# Mutating a nanobody against a DUF4388 domain

The target was a DUF4388 domain-containing protein from unclassified Nitrospirota, possibly a single domain of it: MARIRSFADVLRELHEAKKSGQLFVLVLESSEDLIRIYLKNGEIYYVSYGSATGQDALDIVEYYTFDNATFVEGSTPPAGVVASNFQTEKFISLMAKADKKVRVP

The starting binder was a 125-residue nanobody: DVQLVESGGGLVNPGGSLRLSCAASGRTISSDTMGWFRQAPGKEREFVVAIIQRIIINDAVSLEGRFTISRDNAKNTVYLQINSLRPEDTAVYYCASDGSSLVVDVYDPGSFDYWGQGTLVTVSS

Here is the predicted structure of the unmutated complex.
């Protein structure tokens, strides 16, 4: 049964558990594109939404309505992507301030 | 009472194709993580492919893209299309589901709550 959780709380859980993998987040505004957030040892190092990546993706996902979220352990981005200099705690705080919610299992 | 029932296995010639079905009852699987695994005689159960929402996770390097998963939500069913069959593909194929976990390790059979009985695929040598 799906549950609604604060996205910031989901991110904090993954961050504190030092998970490595990929968080998939569906959005209501698109049936094709989705948010991909990659973590290594709990730290966000790559984000994409459709063709937008890095800071460009971060700049626009705040305005979307999040739906289903699932984390897959061990997933990595395509070869050749450049890790961004993210501040994981700052992003979590932004998602908390924006009151983003996700649907989780 | 949740059941996953695989079907479509059988004896096939090398180079052929086969589509396996996994019909679910007792729960709606449209938002579940669904996976296909296989177990050859004397070997451990191994990951083939999984689907999470619209995302397919596969081992494309070792399986060379020959295995494709799809989901028909109206029939509460997932499929495994197997192309270019080889004798080493001979195995019992299992369907599995997980609908209770935020964090999924699709490569680990222990991550899945429900399993089917399996369907045997035999590729002649």

Residues are numbered sequentially along each chain, not by an antibody scheme. All structures and outcomes here were computed, and no assay stands behind them.

The site centered on the target's strand from Asn68 to Glu73. The nanobody's CDR3 paired with it through backbone hydrogen bonds and also reached the target's helical Val10. CDR2 lay across the target's Phe24, Leu26, Thr70 and Val72 and extended to the loop from Ser31 to Leu34. Each variant was built on, and compared with, the best design so far, called the working design.

## Arg54Gly

In CDR2, the binder's Arg54 hydrogen-bonded to the backbone of the target's Ser31 and Asp33. Replacing it with glycine was expected to hurt, and the complex could no longer be modelled with confidence. Glycine leaves no side chain to meet the target's loop, and it may also have made CDR2 too flexible.

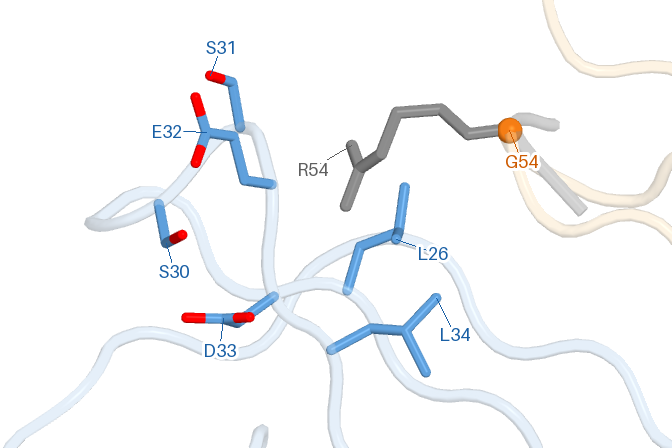
Arg54Gly near the target's Ser31, Glu32 and Asp33, with the old side chain in gray, the new residue in orange and target residues in blue. Dashes in these pictures mark polar contacts in a single prediction; the discussion ignores those that don't recur across predictions.

## Ile55Tyr and Val103Ser

The binder's Ile55, in CDR2, rested against the target's Phe24 and Leu34, while Val103, in CDR3, touched the target's Phe71 and Glu73. Changing them to tyrosine and serine was expected to hurt. No reliable binding arrangement emerged. Added bulk or lost hydrophobic contact could have been responsible, but this variant could not separate the two.

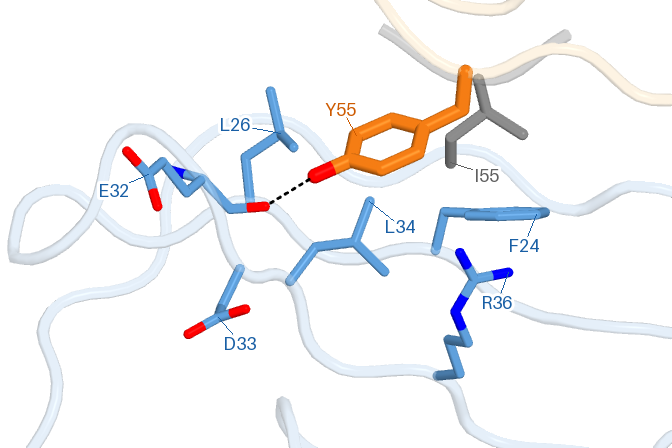
Ile55Tyr beside the target's Phe24, Leu34 and Arg36.

## Arg54Phe and Val104Ser

This variant put phenylalanine in place of the binder's loop-contacting Arg54, and serine in place of its Val104, whose backbone paired with the target's Phe71 and Glu73. Together the mutations were expected to hurt, again leaving the nanobody's placement uncertain. Phenylalanine cannot make arginine's hydrogen bonds, and serine favors a strand less than valine does, so either might have contributed.

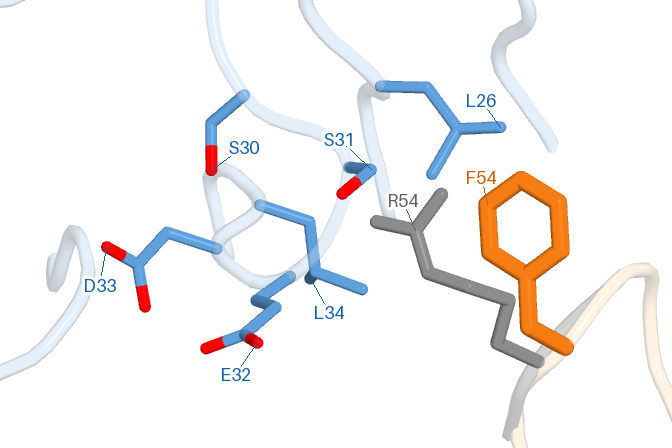
Arg54Phe near the target's Ser31 to Leu34, with the variant laid onto the earlier design's pose.

## Val103Ser

Here the binder's Val103, which lay against the target's Phe71 and Glu73, became serine with no other change. Even alone, the mutation was expected to hurt, and it gave no dependable model of the complex. A small polar side chain probably covers the target's aromatic ring poorly. This could account for the earlier paired result, leaving the effect of Ile55Tyr unknown.

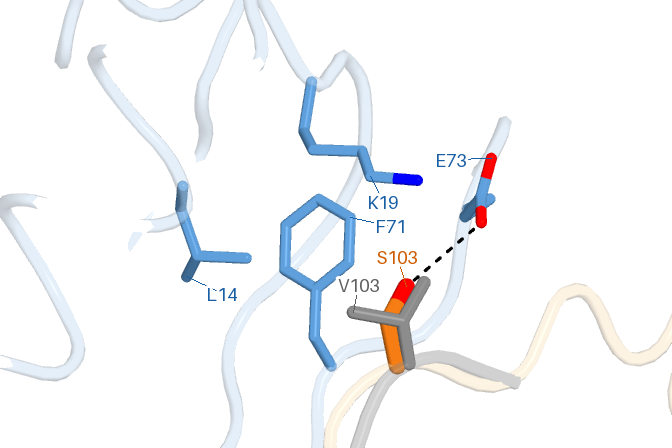
Val103Ser next to the target's Phe71 and Glu73.

## Gln53Phe

The binder's Gln53, in CDR2, touched the target's Leu26 and Asn68. Phenylalanine here was expected to help greatly, and this variant became the working design.

The ring kept both contacts and added the target's Phe24, Ala69 and Thr70. Elsewhere, the binder's Arg54 gained a hydrogen bond to the backbone of the target's Glu32, Val103 reached Lys19, and Val104 reached Val72. A flat, nonpolar ring likely covered this largely hydrophobic sheet surface better than a flexible amide had.

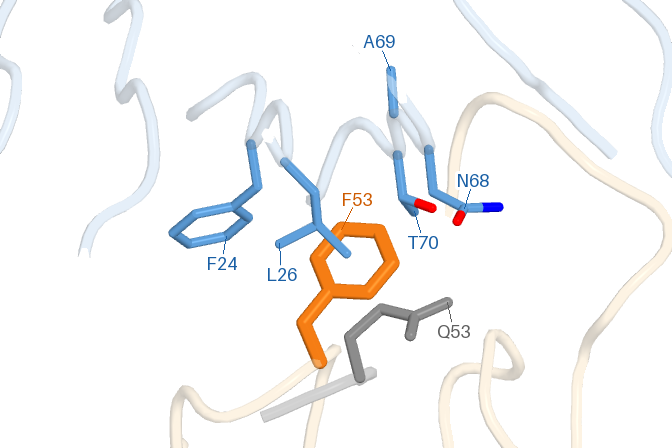
Gln53Phe among the target's Phe24, Leu26, Asn68, Ala69 and Thr70.

## Ser31Thr and Leu102Phe

In CDR1, the binder's Ser31 hydrogen-bonded to the target's Asn68. In CDR3, Leu102 touched the target's Val10 and Val104 and paired with the backbone of Phe71. Substituting threonine and phenylalanine, respectively, was expected to help, and both were carried forward.

Thr31 traded the hydrogen bond for packing against Asn68. Phe102 kept leucine's contacts and added the target's Leu14, Leu23, Ala69, Thr70 and the ring-bearing Phe71 as packing partners, although the newly gained contacts with Lys19 and Val72 disappeared. Better filling of the pocket between helix and sheet is a plausible explanation, but neither mutation was tested alone.

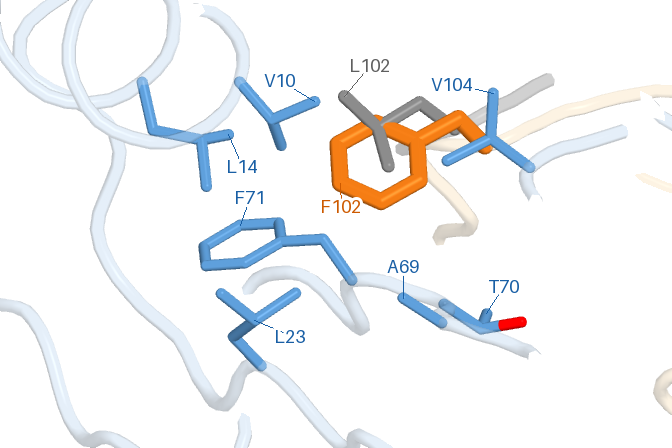
Leu102Phe surrounded by the target's Val10, Leu14, Leu23 and Phe71.

## Val104Arg

The binder's Val104, backbone-paired with the target's Phe71 and Glu73, was changed to arginine. This was expected to hurt badly. The pairing survived and new hydrogen bonds formed to the target's Thr70, but the binder's Thr31 lost contact with Asn68 and its Ile52 with Thr70. The long, charged side chain may have displaced the neighboring loops.

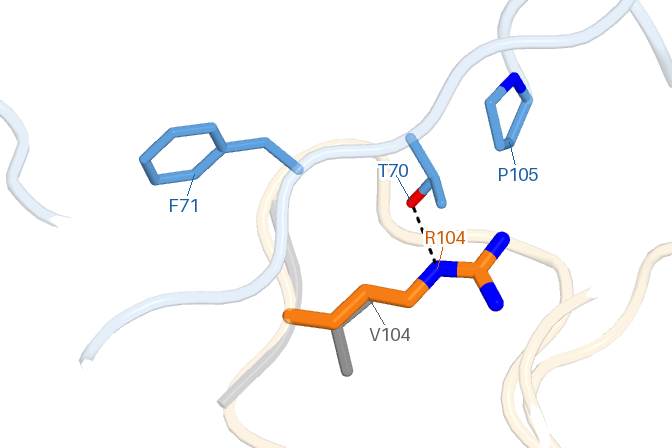
Val104Arg near the target's Thr70, Phe71 and Pro105.

## Ile57Leu

The binder's Ile57, in CDR2, had no consistent contact with the target. Swapping it for leucine was expected to make little difference, so isoleucine stayed. Leu57 did reach the target's Val72, and the binder's Ile52 picked up Phe24, but these additions brought no predicted benefit.

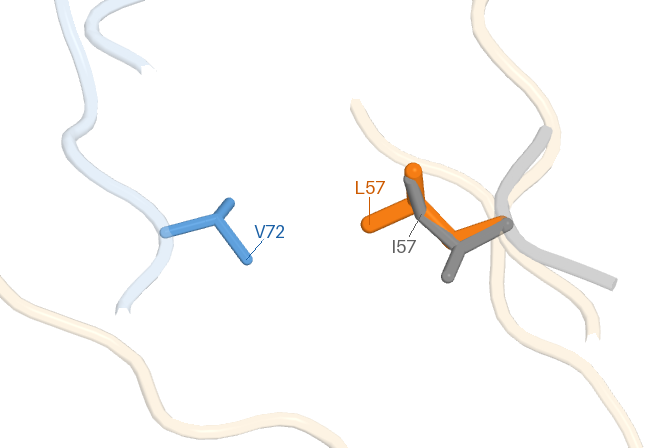
Ile57Leu beside the target's Val72.

## Val104Ile

Isoleucine was tried next at the binder's Val104, the backbone partner of the target's Phe71 and Glu73. It was expected neither to help nor to hurt, and valine was retained. Ile104 preserved the pairing and touched the target's Val72. Both residues are beta-branched and suit a strand, which may matter more here than an extra carbon.

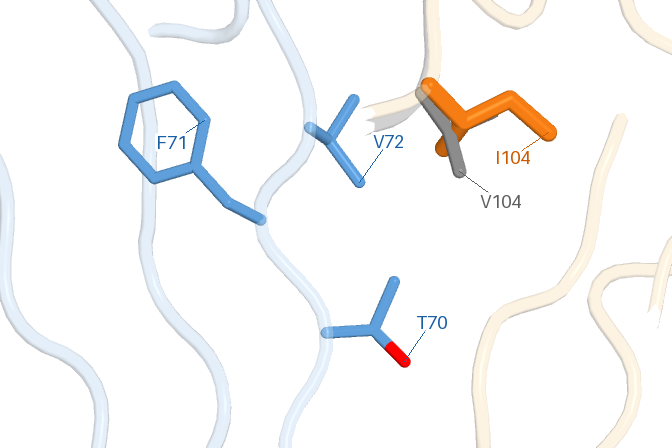
Val104Ile alongside the target's Thr70, Phe71 and Val72.

## Phe53Ile

In the working design, the binder's Phe53 spanned the target's Phe24, Leu26, Leu34, Asn68, Ala69 and Thr70. A change to isoleucine was expected to hurt severely. Only the Leu26 contact remained, suggesting that hydrophobicity was insufficient without the ring's breadth and reach.

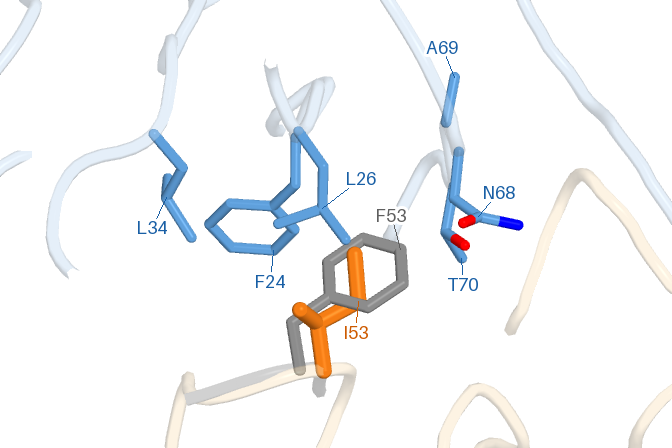
Phe53Ile facing the target's Phe24, Leu26, Asn68 and Thr70.

## Ile52Val

The binder's Ile52, in CDR2, sat against the target's Thr70 and Val72. Shortening it to valine was expected to help, and the mutation joined the working design. Val52 kept both contacts and added the target's Phe24. The smaller residue may have let CDR2 settle more comfortably. The new contact is an incomplete explanation, since it had also appeared with Ile57Leu to no advantage.

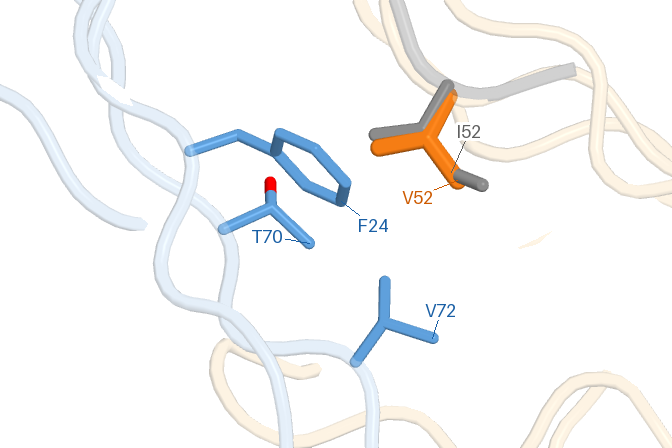
Ile52Val against the target's Phe24, Thr70 and Val72.

## Thr31Leu

The binder's Thr31, which leaned on the target's Asn68, became leucine. The predicted effect was negligible, and threonine was kept. Leu31 touched the same single residue, so this position seemed to offer little for a larger hydrophobic group to use.

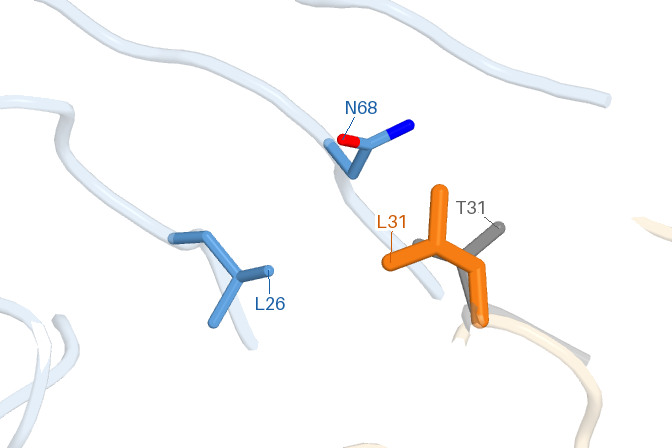
Thr31Leu near the target's Leu26 and Asn68.

## Arg54His

By now the binder's Arg54 hydrogen-bonded to the backbone of the target's Ser31 and lay against Glu32. With histidine in its place, no real change was expected, and arginine remained. His54 bonded to the backbone of Glu32 instead and touched Leu34. The target's loop apparently allowed more than one way of making contact.

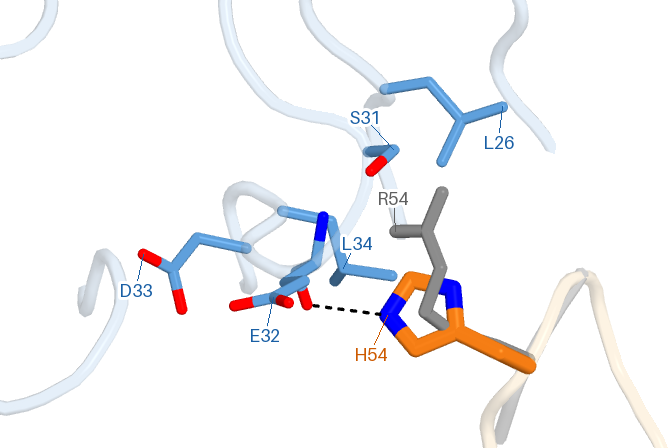
Arg54His at the target's loop of Ser31, Glu32, Asp33 and Leu34.

## Ile55Val

The binder's Ile55, then touching the target's Phe24, Leu34 and Arg36, was trimmed to valine. The variant was expected to perform much like the working design and was not adopted. Val55 kept all the same partners, so isoleucine's extra carbon probably contributed little.

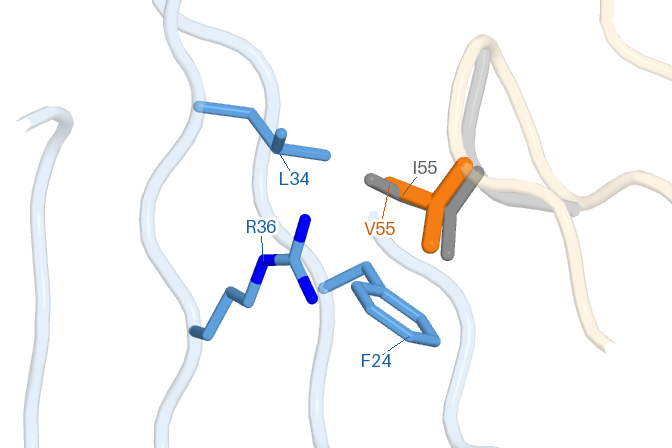
Ile55Val beside the target's Phe24, Leu34 and Arg36.

## Phe102Gln

The binder's Phe102 occupied the pocket formed by the target's Val10, Leu14, Leu23, Ala69 to Phe71, and Val104. Introducing glutamine was expected to hurt substantially. Gln102 kept the backbone pairing and hydrogen-bonded to the target's Arg5, but of its packing partners only the target's Val104 remained. The binder's Phe53 also lost Leu34. A polar bond evidently could not make up for vacating a hydrophobic pocket in the model.

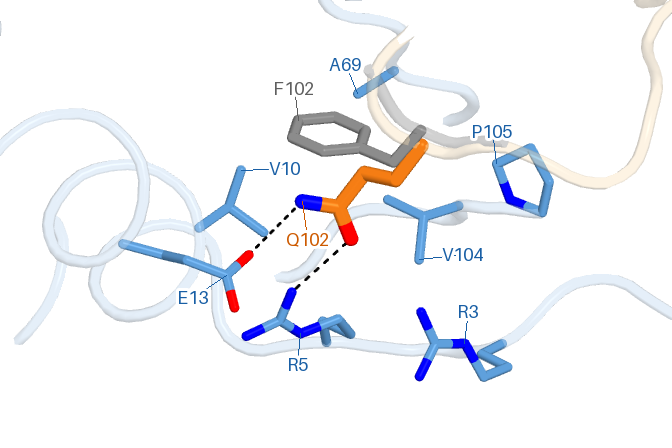
Phe102Gln near the target's Arg5, Val10 and Val104.

## Phe53Trp

Tryptophan replaced the binder's Phe53, which covered the sheet around the target's Phe24 and Leu26 and reached Leu34. The larger ring was expected to hurt a great deal. Trp53 held most of the contacts but lost Leu34, while the binder's Thr31 came away from Asn68 and its Val52 from Thr70. CDR3 gained minor contacts, yet the extra bulk likely disturbed the fit of the other loops.

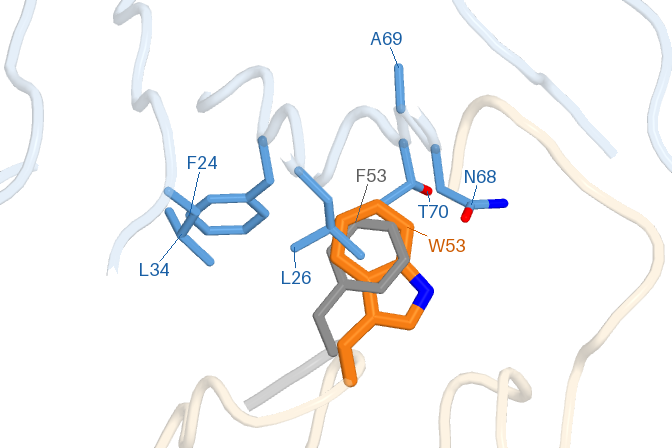
Phe53Trp over the target's Phe24, Leu26, Asn68 and Thr70.

## Arg54Phe and Phe102Tyr

The binder's Arg54, at the target's Ser31 and Glu32, became phenylalanine, and Phe102, in the hydrophobic pocket, became tyrosine. The combination was expected to be roughly neutral, and neither mutation was kept.

Phe54 lay along the target's Glu32, Asp33 and Leu34. Tyr102 hydrogen-bonded to the target's Glu13 but lost Leu23, Ala69 and Thr70. The binder's Ile55 left Arg36, and its Asp105 no longer sat close to the like-charged Glu73. Gains and losses may have cancelled. The result raised suspicion of Val104Ser in the earlier Arg54Phe pair, though the different background prevented a firm conclusion.

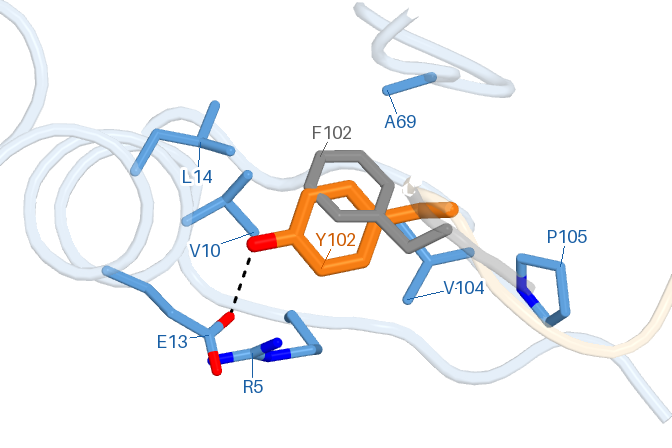
Phe102Tyr among the target's Val10, Glu13, Leu14 and Val104.

## The final design

The best design carried Ser31Thr, Ile52Val, Gln53Phe and Leu102Phe. It was predicted to be far better than the start, with a confidently modelled interface.

Final sequence: DVQLVESGGGLVNPGGSLRLSCAASGRTISTDTMGWFRQAPGKEREFVVAIVFRIIINDAVSLEGRFTISRDNAKNTVYLQINSLRPEDTAVYYCASDGSSFVVDVYDPGSFDYWGQGTLVTVSS

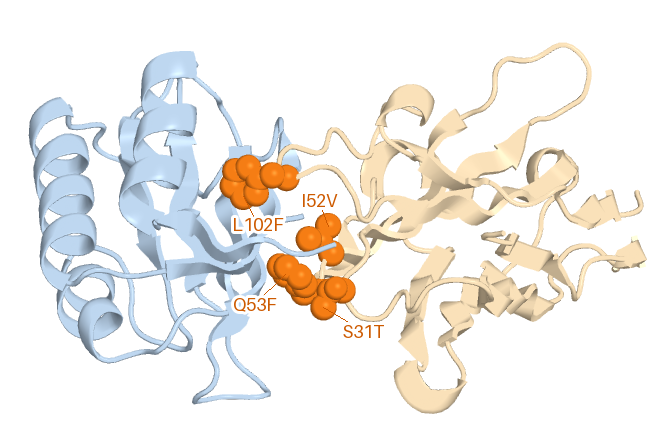
The whole final complex, with the target in pale blue, the binder in pale orange and side chains that differ from the start as orange spheres.

## What this target wants from a binder

The predictions favored two aromatic anchors. Binder position 53 needed phenylalanine to cover the sheet around the target's Phe24 and Leu26, with both isoleucine and tryptophan faring much worse. Position 102 favored phenylalanine in the pocket by the target's Val10, Leu14 and Leu23. Tyrosine appeared tolerable there, though only tested in a pair, whereas glutamine did not.

Around these anchors, the models preferred compact, beta-branched side chains: valine at binder positions 52 and 103, and valine or isoleucine at 55 and 104. These accompanied CDR3's backbone pairing with the target's Phe71 and Glu73. Positions 31 and 57 accepted leucine without benefit, and position 54 accepted histidine as well as arginine.

The predictions argued against glycine at 54, serine at 103 and arginine at 104, and more broadly against giving up well-fitted hydrophobic packing for an extra hydrogen bond.